User: The target is a 4Fe-4S ferredoxin, a small iron-sulfur protein that carries electrons. Where does this 77-residue minibinder sit on it?

Target: MAYKITDECISCGACETECPNGAISEGETIYVIDPDKCTECVGAADASKCADICPVGACEPDPDRQESKEELQAKYDRLHS

Starting binder: PSFAEVAAKFADVVERVDIPPSKIAKSSEIILRRYPGSEEARRALREALEEYRRNPGEETKRNLIRALRRVARDAAQ

Computed backbone of the complex, before any changes:
């Protein structure tokens, strides 16, 4: 499933730096993940980079955007075609 | 995660990741507001943050990181 950033975000920007797909950008108050670009790092890494780097644990799977590994891999392939 | 874990990891992130000074300052202010401990430790962090804002550089960043790690240790007790 795509990741989302919760309101626990402290706006440090580390997740944007680490995202392999450029899916993360600064929003009005906190950072925001573009679900069309988030592959949960499938295709690029073994684990979600944003979740690993976030000091407050604000980067979480979005249960409203469940996607299979095959769908996430296809998304990654489209973004990097 | 506990405040101690958050502050310690944030200090590590600031040390390791190339983050612009303005974002370091913004995030540090949020950590300062969340610190549950003594006014003495809070004041030390506030002073290090104020210096970092005034003169962002390697020395003031190191002092800020040190102050963040201090409040993390104090909160862990």
């Amino acid at each position: 499933m795509a990741y989302k950033i919760t309101d626990e975000c402290i706006s440090c920007g580390a997740c944007e730096t680490e995202c392999p797909n450029g899916a993360i950008s600064e929003g009005e108050t906190i950072y925001v993940i573009d679900p069309d670009k988030c592959t949960e790092c499938v295709g690029a890494a073994d684990a979600s980079k944003c979740a690993d780097i976030c000091p407050v644990g604000a980067c979480e799977p979005d249960p409203d955007r469940q996607e299979s590994k095959e769908e996430l891999q296809a998304k990654y392939d489209r973004l990097h075609s | 995660p506990s405040f101690a874990e958050v502050a310690a990891k944030f200090a590590d992130v600031v040390e390791r990741v190339d983050i612009p000074p303005s974002k370091i300052a913004k995030s540090s202010e949020i950590i300062l507001r969340r610190y549950p401990g003594s006014e003495e430790a809070r004041r030390a962090l506030r002073e290090a943050l104020e210096e970092y804002r005034r003169n962002p550089g390697e020395e003031t960043k190191r002092n800020l990181i040190r102050a963040l790690r201090r409040v993390a240790r104090d909160a862990a007790q």

Advisor: The site centres on two stretches of the target, Ile10 to Ala14 and Asp52 to Val56. Binder helix 2 lies against the former, and helix 1 mainly against the latter. All structures and binding effects discussed here are computed, not measured.

User: What do R16W and S27A do?

Advisor: Together they are predicted to be neutral, so the start remains the running best. Binder Ala27 still rests against target Ile10 and Cys12 but lacks serine's hydrogen bonds to that loop's backbone. Binder Trp16 has no lasting contact where arginine grazed target Ile53, and binder Phe10 picks up target Cys12.

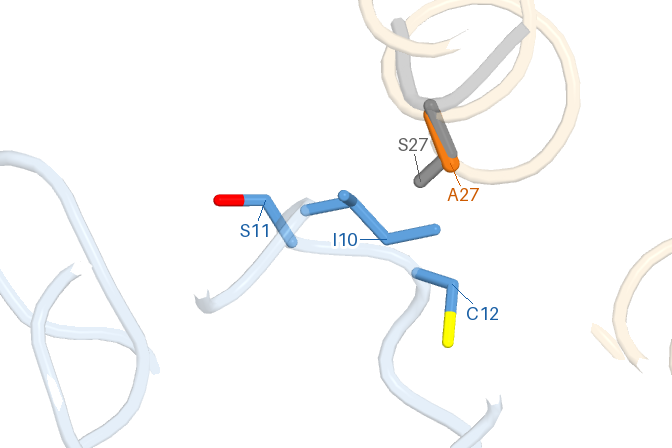
S27A beside target Ile10, Ser11 and Cys12, with the old side chain gray, the new one orange and target residues blue. Throughout, dashed lines are the polar contacts of just the one model drawn; the description keeps to bonds found in a majority of the models.

User: And R16P with K26S?

Advisor: Predicted affinity decreases sharply, with no reliable pose to inspect. Proline may disrupt the end of helix 1, and serine may be too short to reach target Ser11 as binder Lys26 does.

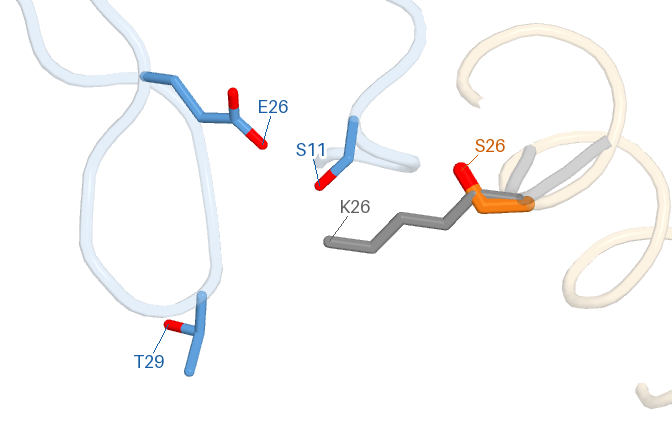
K26S near target Ser11, Glu26 and Thr29, with the variant overlaid on the earlier pose.

User: How about V6K, F10T and K23Y?

Advisor: This variant is a poorer predicted binder, and it sits differently. Binder position 6 leaves target Pro55 and Val56 for Ile10, Ser11 and Thr29, while binder Thr10 only brushes target Ile10. Binder Tyr23 lies against target Cys12 and Ala14, without lysine's bonds to target Glu16 and Tyr31. Losing two hydrophobic side chains may unseat helix 1.

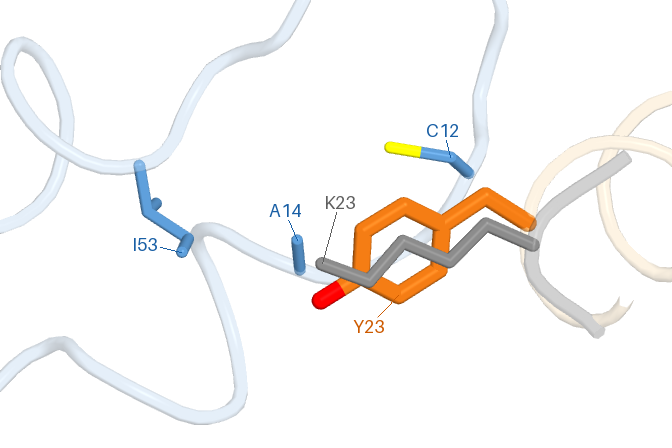
K23Y near target Cys12, Ala14 and Ile53, with the old binder overlaid on the new pose.

User: What about I19L, K23N and I30T?

Advisor: The variant comes out ahead in the prediction and becomes the running best. In the binder's loop, Leu19 settles against target Cys12 and Ala14, which isoleucine hardly reached. Binder Asn23 gives up the salt bridge to target Glu16, but contacts target Cys12, hydrogen-bonds to its backbone and keeps the bond to target Tyr31. Binder Thr30 retains target Ile10. A closer fit around target Cys12 may outweigh binder Val17 losing target Ala14 and Ile53.

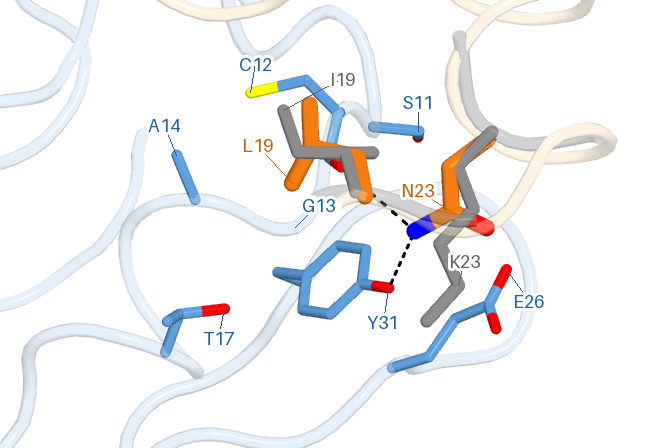
K23N and I19L with target Cys12, Ala14, Tyr31 and their neighbours.

User: What happens with P1A and L19I?

Advisor: The pair is predicted to be deleterious. Binder Ala1 loses proline's contact with target Val56, and binder Ile19 again only skims target Cys12 and Ala14, although binder Val17 recovers its contacts. Either change could be responsible.

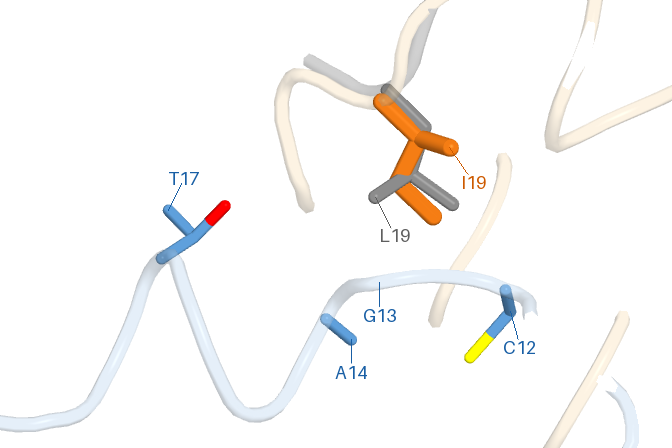
L19I beside target Cys12, Gly13, Ala14 and Thr17.

User: And P1G with N23T?

Advisor: This is a much poorer predicted binder. Binder Gly1 lets go of target Val56. Binder Thr23 still touches target Cys12 but makes neither of asparagine's hydrogen bonds, perhaps because its reach is shorter. Binder Lys9 and Leu19 also lose some packing.

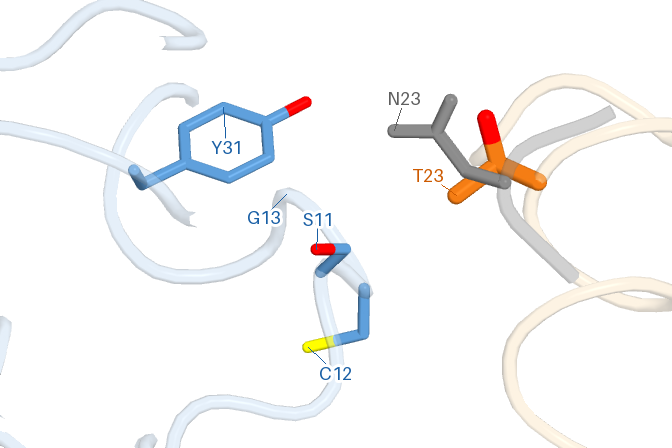
N23T beside target Ser11, Cys12, Gly13 and Tyr31.

User: How do V13T and S27R fare?

Advisor: They fall far behind in the prediction, which yields no dependable placement. Binder Ser27 sits right against the target backbone, where arginine probably has no room. Threonine also brings polarity where binder Val13 meets target Ile53.

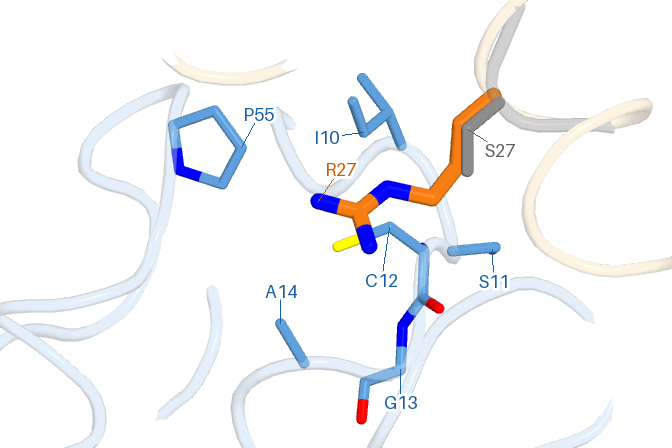
S27R near target Ile10 to Ala14 and Pro55, with the variant overlaid on the earlier pose.

User: What about K26R and A41V?

Advisor: Predicted affinity increases, making this the running best. Binder Arg26 keeps lysine's contact with target Ser11, adding a hydrogen bond to its backbone and a salt bridge to target Glu26. Its broad guanidinium group suits that double role and is the likelier cause, since Val41 in binder helix 3 has no stable target contact, but neither change is tested alone. Binder Ile31 slips from target Ile10, and binder Lys9 loses a backbone bond to target Cys54.

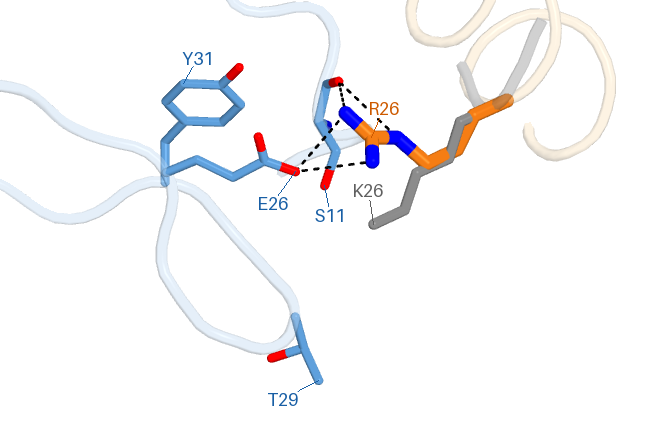
K26R with target Ser11, Glu26, Thr29 and Tyr31.

User: And V6M, S27R and T30V?

Advisor: They are predicted to be strongly deleterious, and the binding pose is unresolved. Both variants with binder Arg27 behave this way, which suggests crowding against target Ile10 and Cys12, though the accompanying changes may contribute.

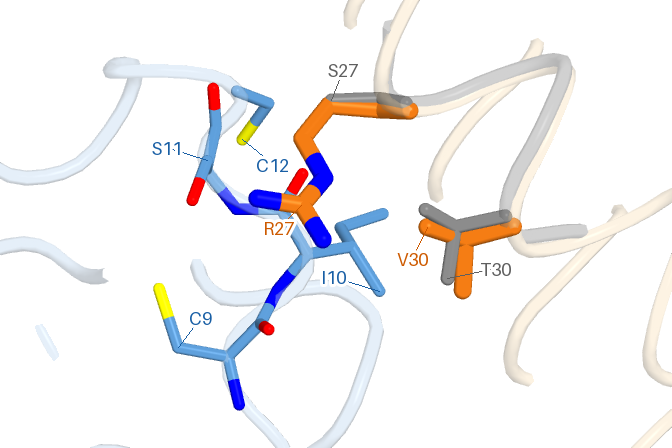
S27R and T30V near target Cys9 to Cys12, with the variant overlaid on the earlier pose.

User: What do R26Y and I31Y do?

Advisor: A much weaker binder is expected. Binder Tyr26 touches target Ser11 but loses the backbone bond and, being uncharged, the salt bridge. Binder Tyr31 finds no lasting partner where isoleucine grazed target Ile10, and binder Ser27 loses its hydrogen bonds to the target backbone.

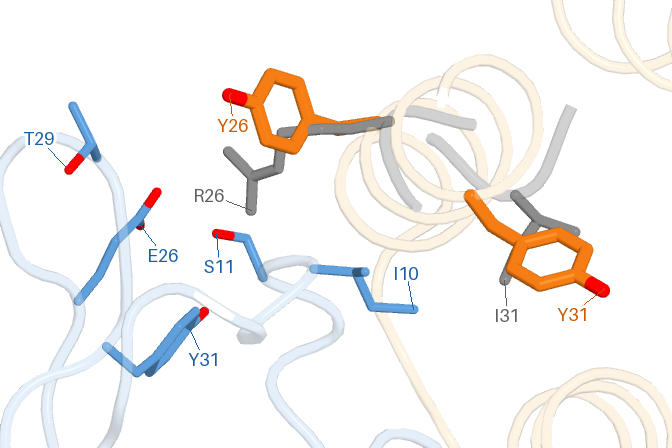
R26Y and I31Y with target Ile10, Ser11, Glu26, Thr29 and Tyr31.

User: How about V6Y with T30L?

Advisor: Predicted affinity decreases steeply. Binder Tyr6 gains a hydrogen bond to the backbone of target Val56 but loses valine's contact with target Pro55, and binder Pro1 comes off target Val56. Binder Leu30 still meets target Ile10. The tyrosine ring may be too bulky here.

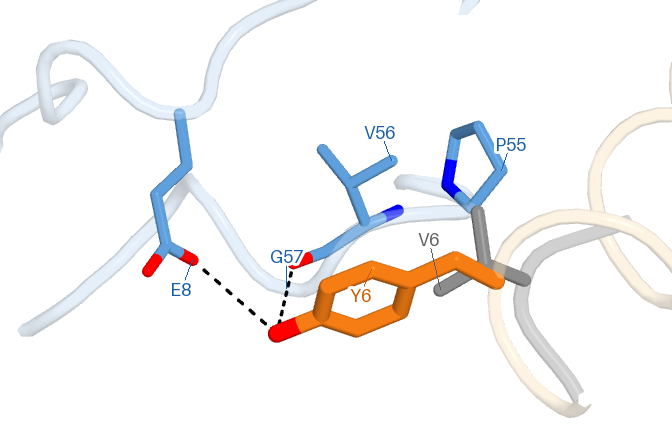
V6Y beside target Glu8, Pro55, Val56 and Gly57.

User: And S22R with P36R?

Advisor: This is a better predicted binder and the new running best. In helix 2, binder Arg22 forms a salt bridge to target Glu26, where serine had no lasting contact. Binder Phe10 gains target Cys12, while binder Arg34 loses a backbone bond to target Glu8. Binder loop position 36 stays out of the interface, so the new charge pair is the more plausible cause.

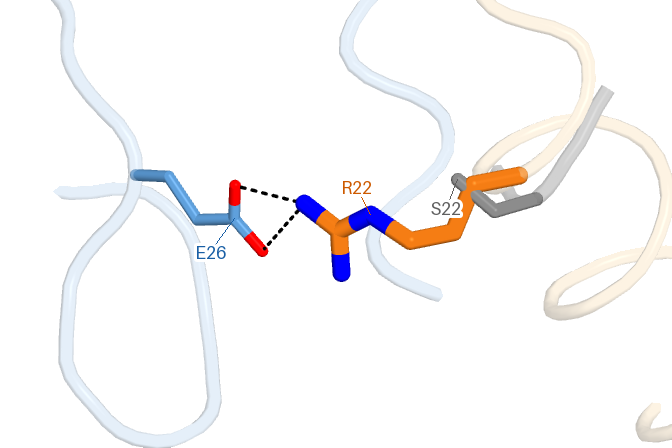
S22R with target Glu26.

User: What happens with P1A and R26E?

Advisor: The variant comes out behind in the prediction. Binder Glu26 replaces arginine's bonds with a negative charge near the target's own Glu26, which probably repels it. Binder Ala1 again loses target Val56.

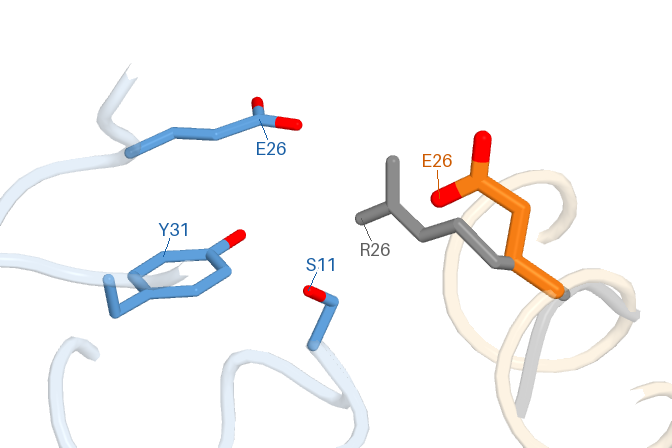
R26E beside target Ser11, Glu26 and Tyr31.

User: What about K9I and S27A?

Advisor: Binding is expected to be weaker. Binder Lys9 runs along target Ile53, Cys54 and Pro55 and hydrogen-bonds to the backbone of target Asp52; isoleucine keeps only Pro55. Binder Ala27 again loses serine's hydrogen bonds, and binder Leu19 leaves target Cys12. S27A also appears in the neutral pair, so K9I is the likelier cause, although the background differs.

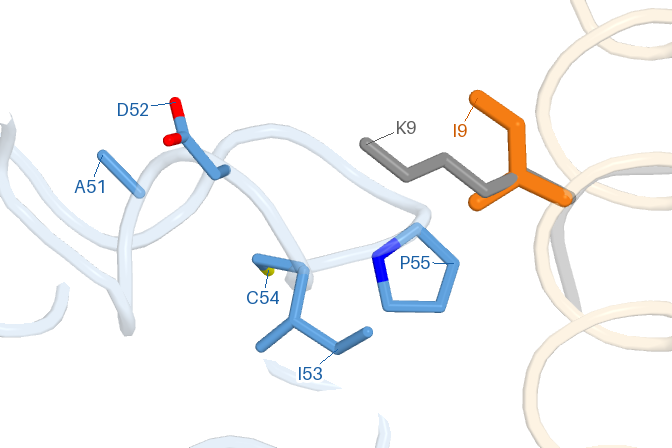
K9I along target Ala51 to Pro55.

User: And L19V with R26F?

Advisor: The prediction puts them far behind. The shorter binder Val19 reaches target Ala14 but not Cys12, and binder Phe26 touches target Ser11 without arginine's polar bonds. Binder Asn23 shifts its backbone bond from target Cys12 to Ser11, and binder Phe10 loses target Ile10.

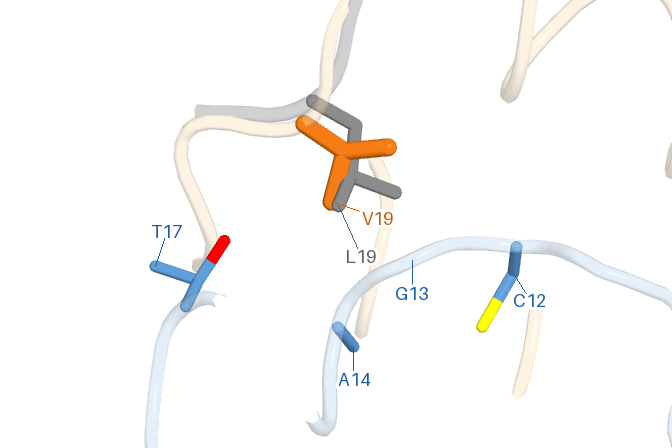
L19V beside target Cys12, Gly13, Ala14 and Thr17.

User: How do V13L and R26E fare?

Advisor: Predicted affinity decreases. Binder Leu13 extends from target Ile53 to Ala14 and Pro55 as well, but nearby binder Lys9, Phe10 and Val17 lose some packing. Binder Glu26 again faces target Glu26, so repulsion could mask any benefit from leucine.

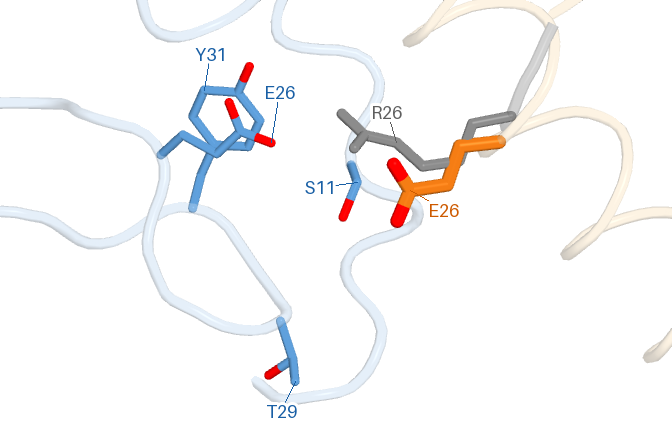
R26E with target Ser11, Glu26, Thr29 and Tyr31.

User: What about P1K and R26K?

Advisor: They are predicted to be deleterious. Binder Lys1 keeps target Val56 and adds a hydrogen bond to the backbone of target Pro55. Binder Lys26 touches target Ser11 but makes neither of arginine's bonds, suggesting that positive charge alone is not enough. Binder Lys9 and Phe10 also lose some packing.

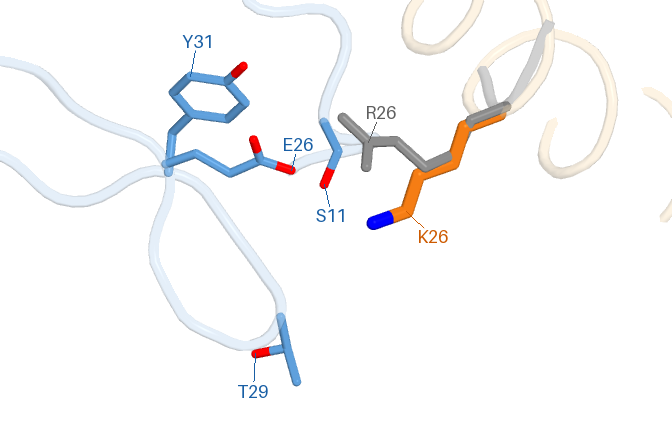
R26K with target Ser11, Glu26, Thr29 and Tyr31.

User: Which design is best overall?

Advisor: The one carrying I19L, S22R, K23N, K26R, I30T, P36R and A41V. It is a far better predicted binder than the start, and its interface is modelled with confidence.

Final binder: PSFAEVAAKFADVVERVDLPPRNIARSSETILRRYRGSEEVRRALREALEEYRRNPGEETKRNLIRALRRVARDAAQ

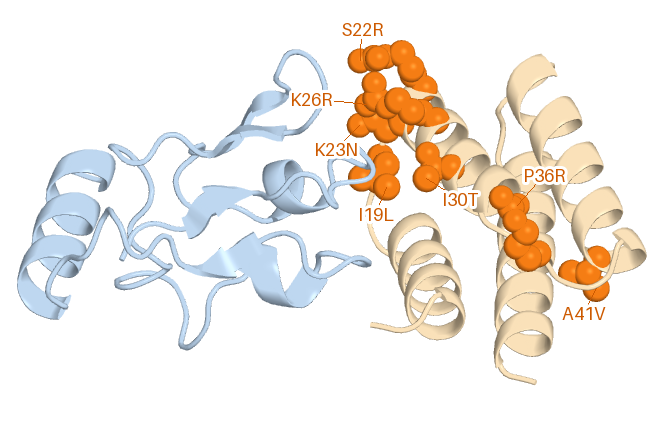
The final complex, with the target pale blue, the binder pale orange and side chains that differ from the start as orange spheres.

User: What does this target want from a binder?

Advisor: The predictions favor hydrophobic cover for target Ile10, Ile53, Pro55 and Val56, supplied by binder Pro1, Val6, Phe10 and Val13, with the long binder Lys9 reaching the backbone of target Asp52. Around target Ile10 to Ala14, they favor binder Leu19 for packing, the amide of Asn23 for hydrogen bonds and a small residue such as Ser27, while Thr30 is accepted. Facing target Glu26, they favor arginine at binder positions 22 and 26.

They disfavor variants with acidic or aromatic residues at binder position 26, arginine at 27, beta-branched residues at 19, larger residues at 6, alanine or glycine at 1, or proline at 16. Every variant combines changes, so these preferences for single positions remain inferences.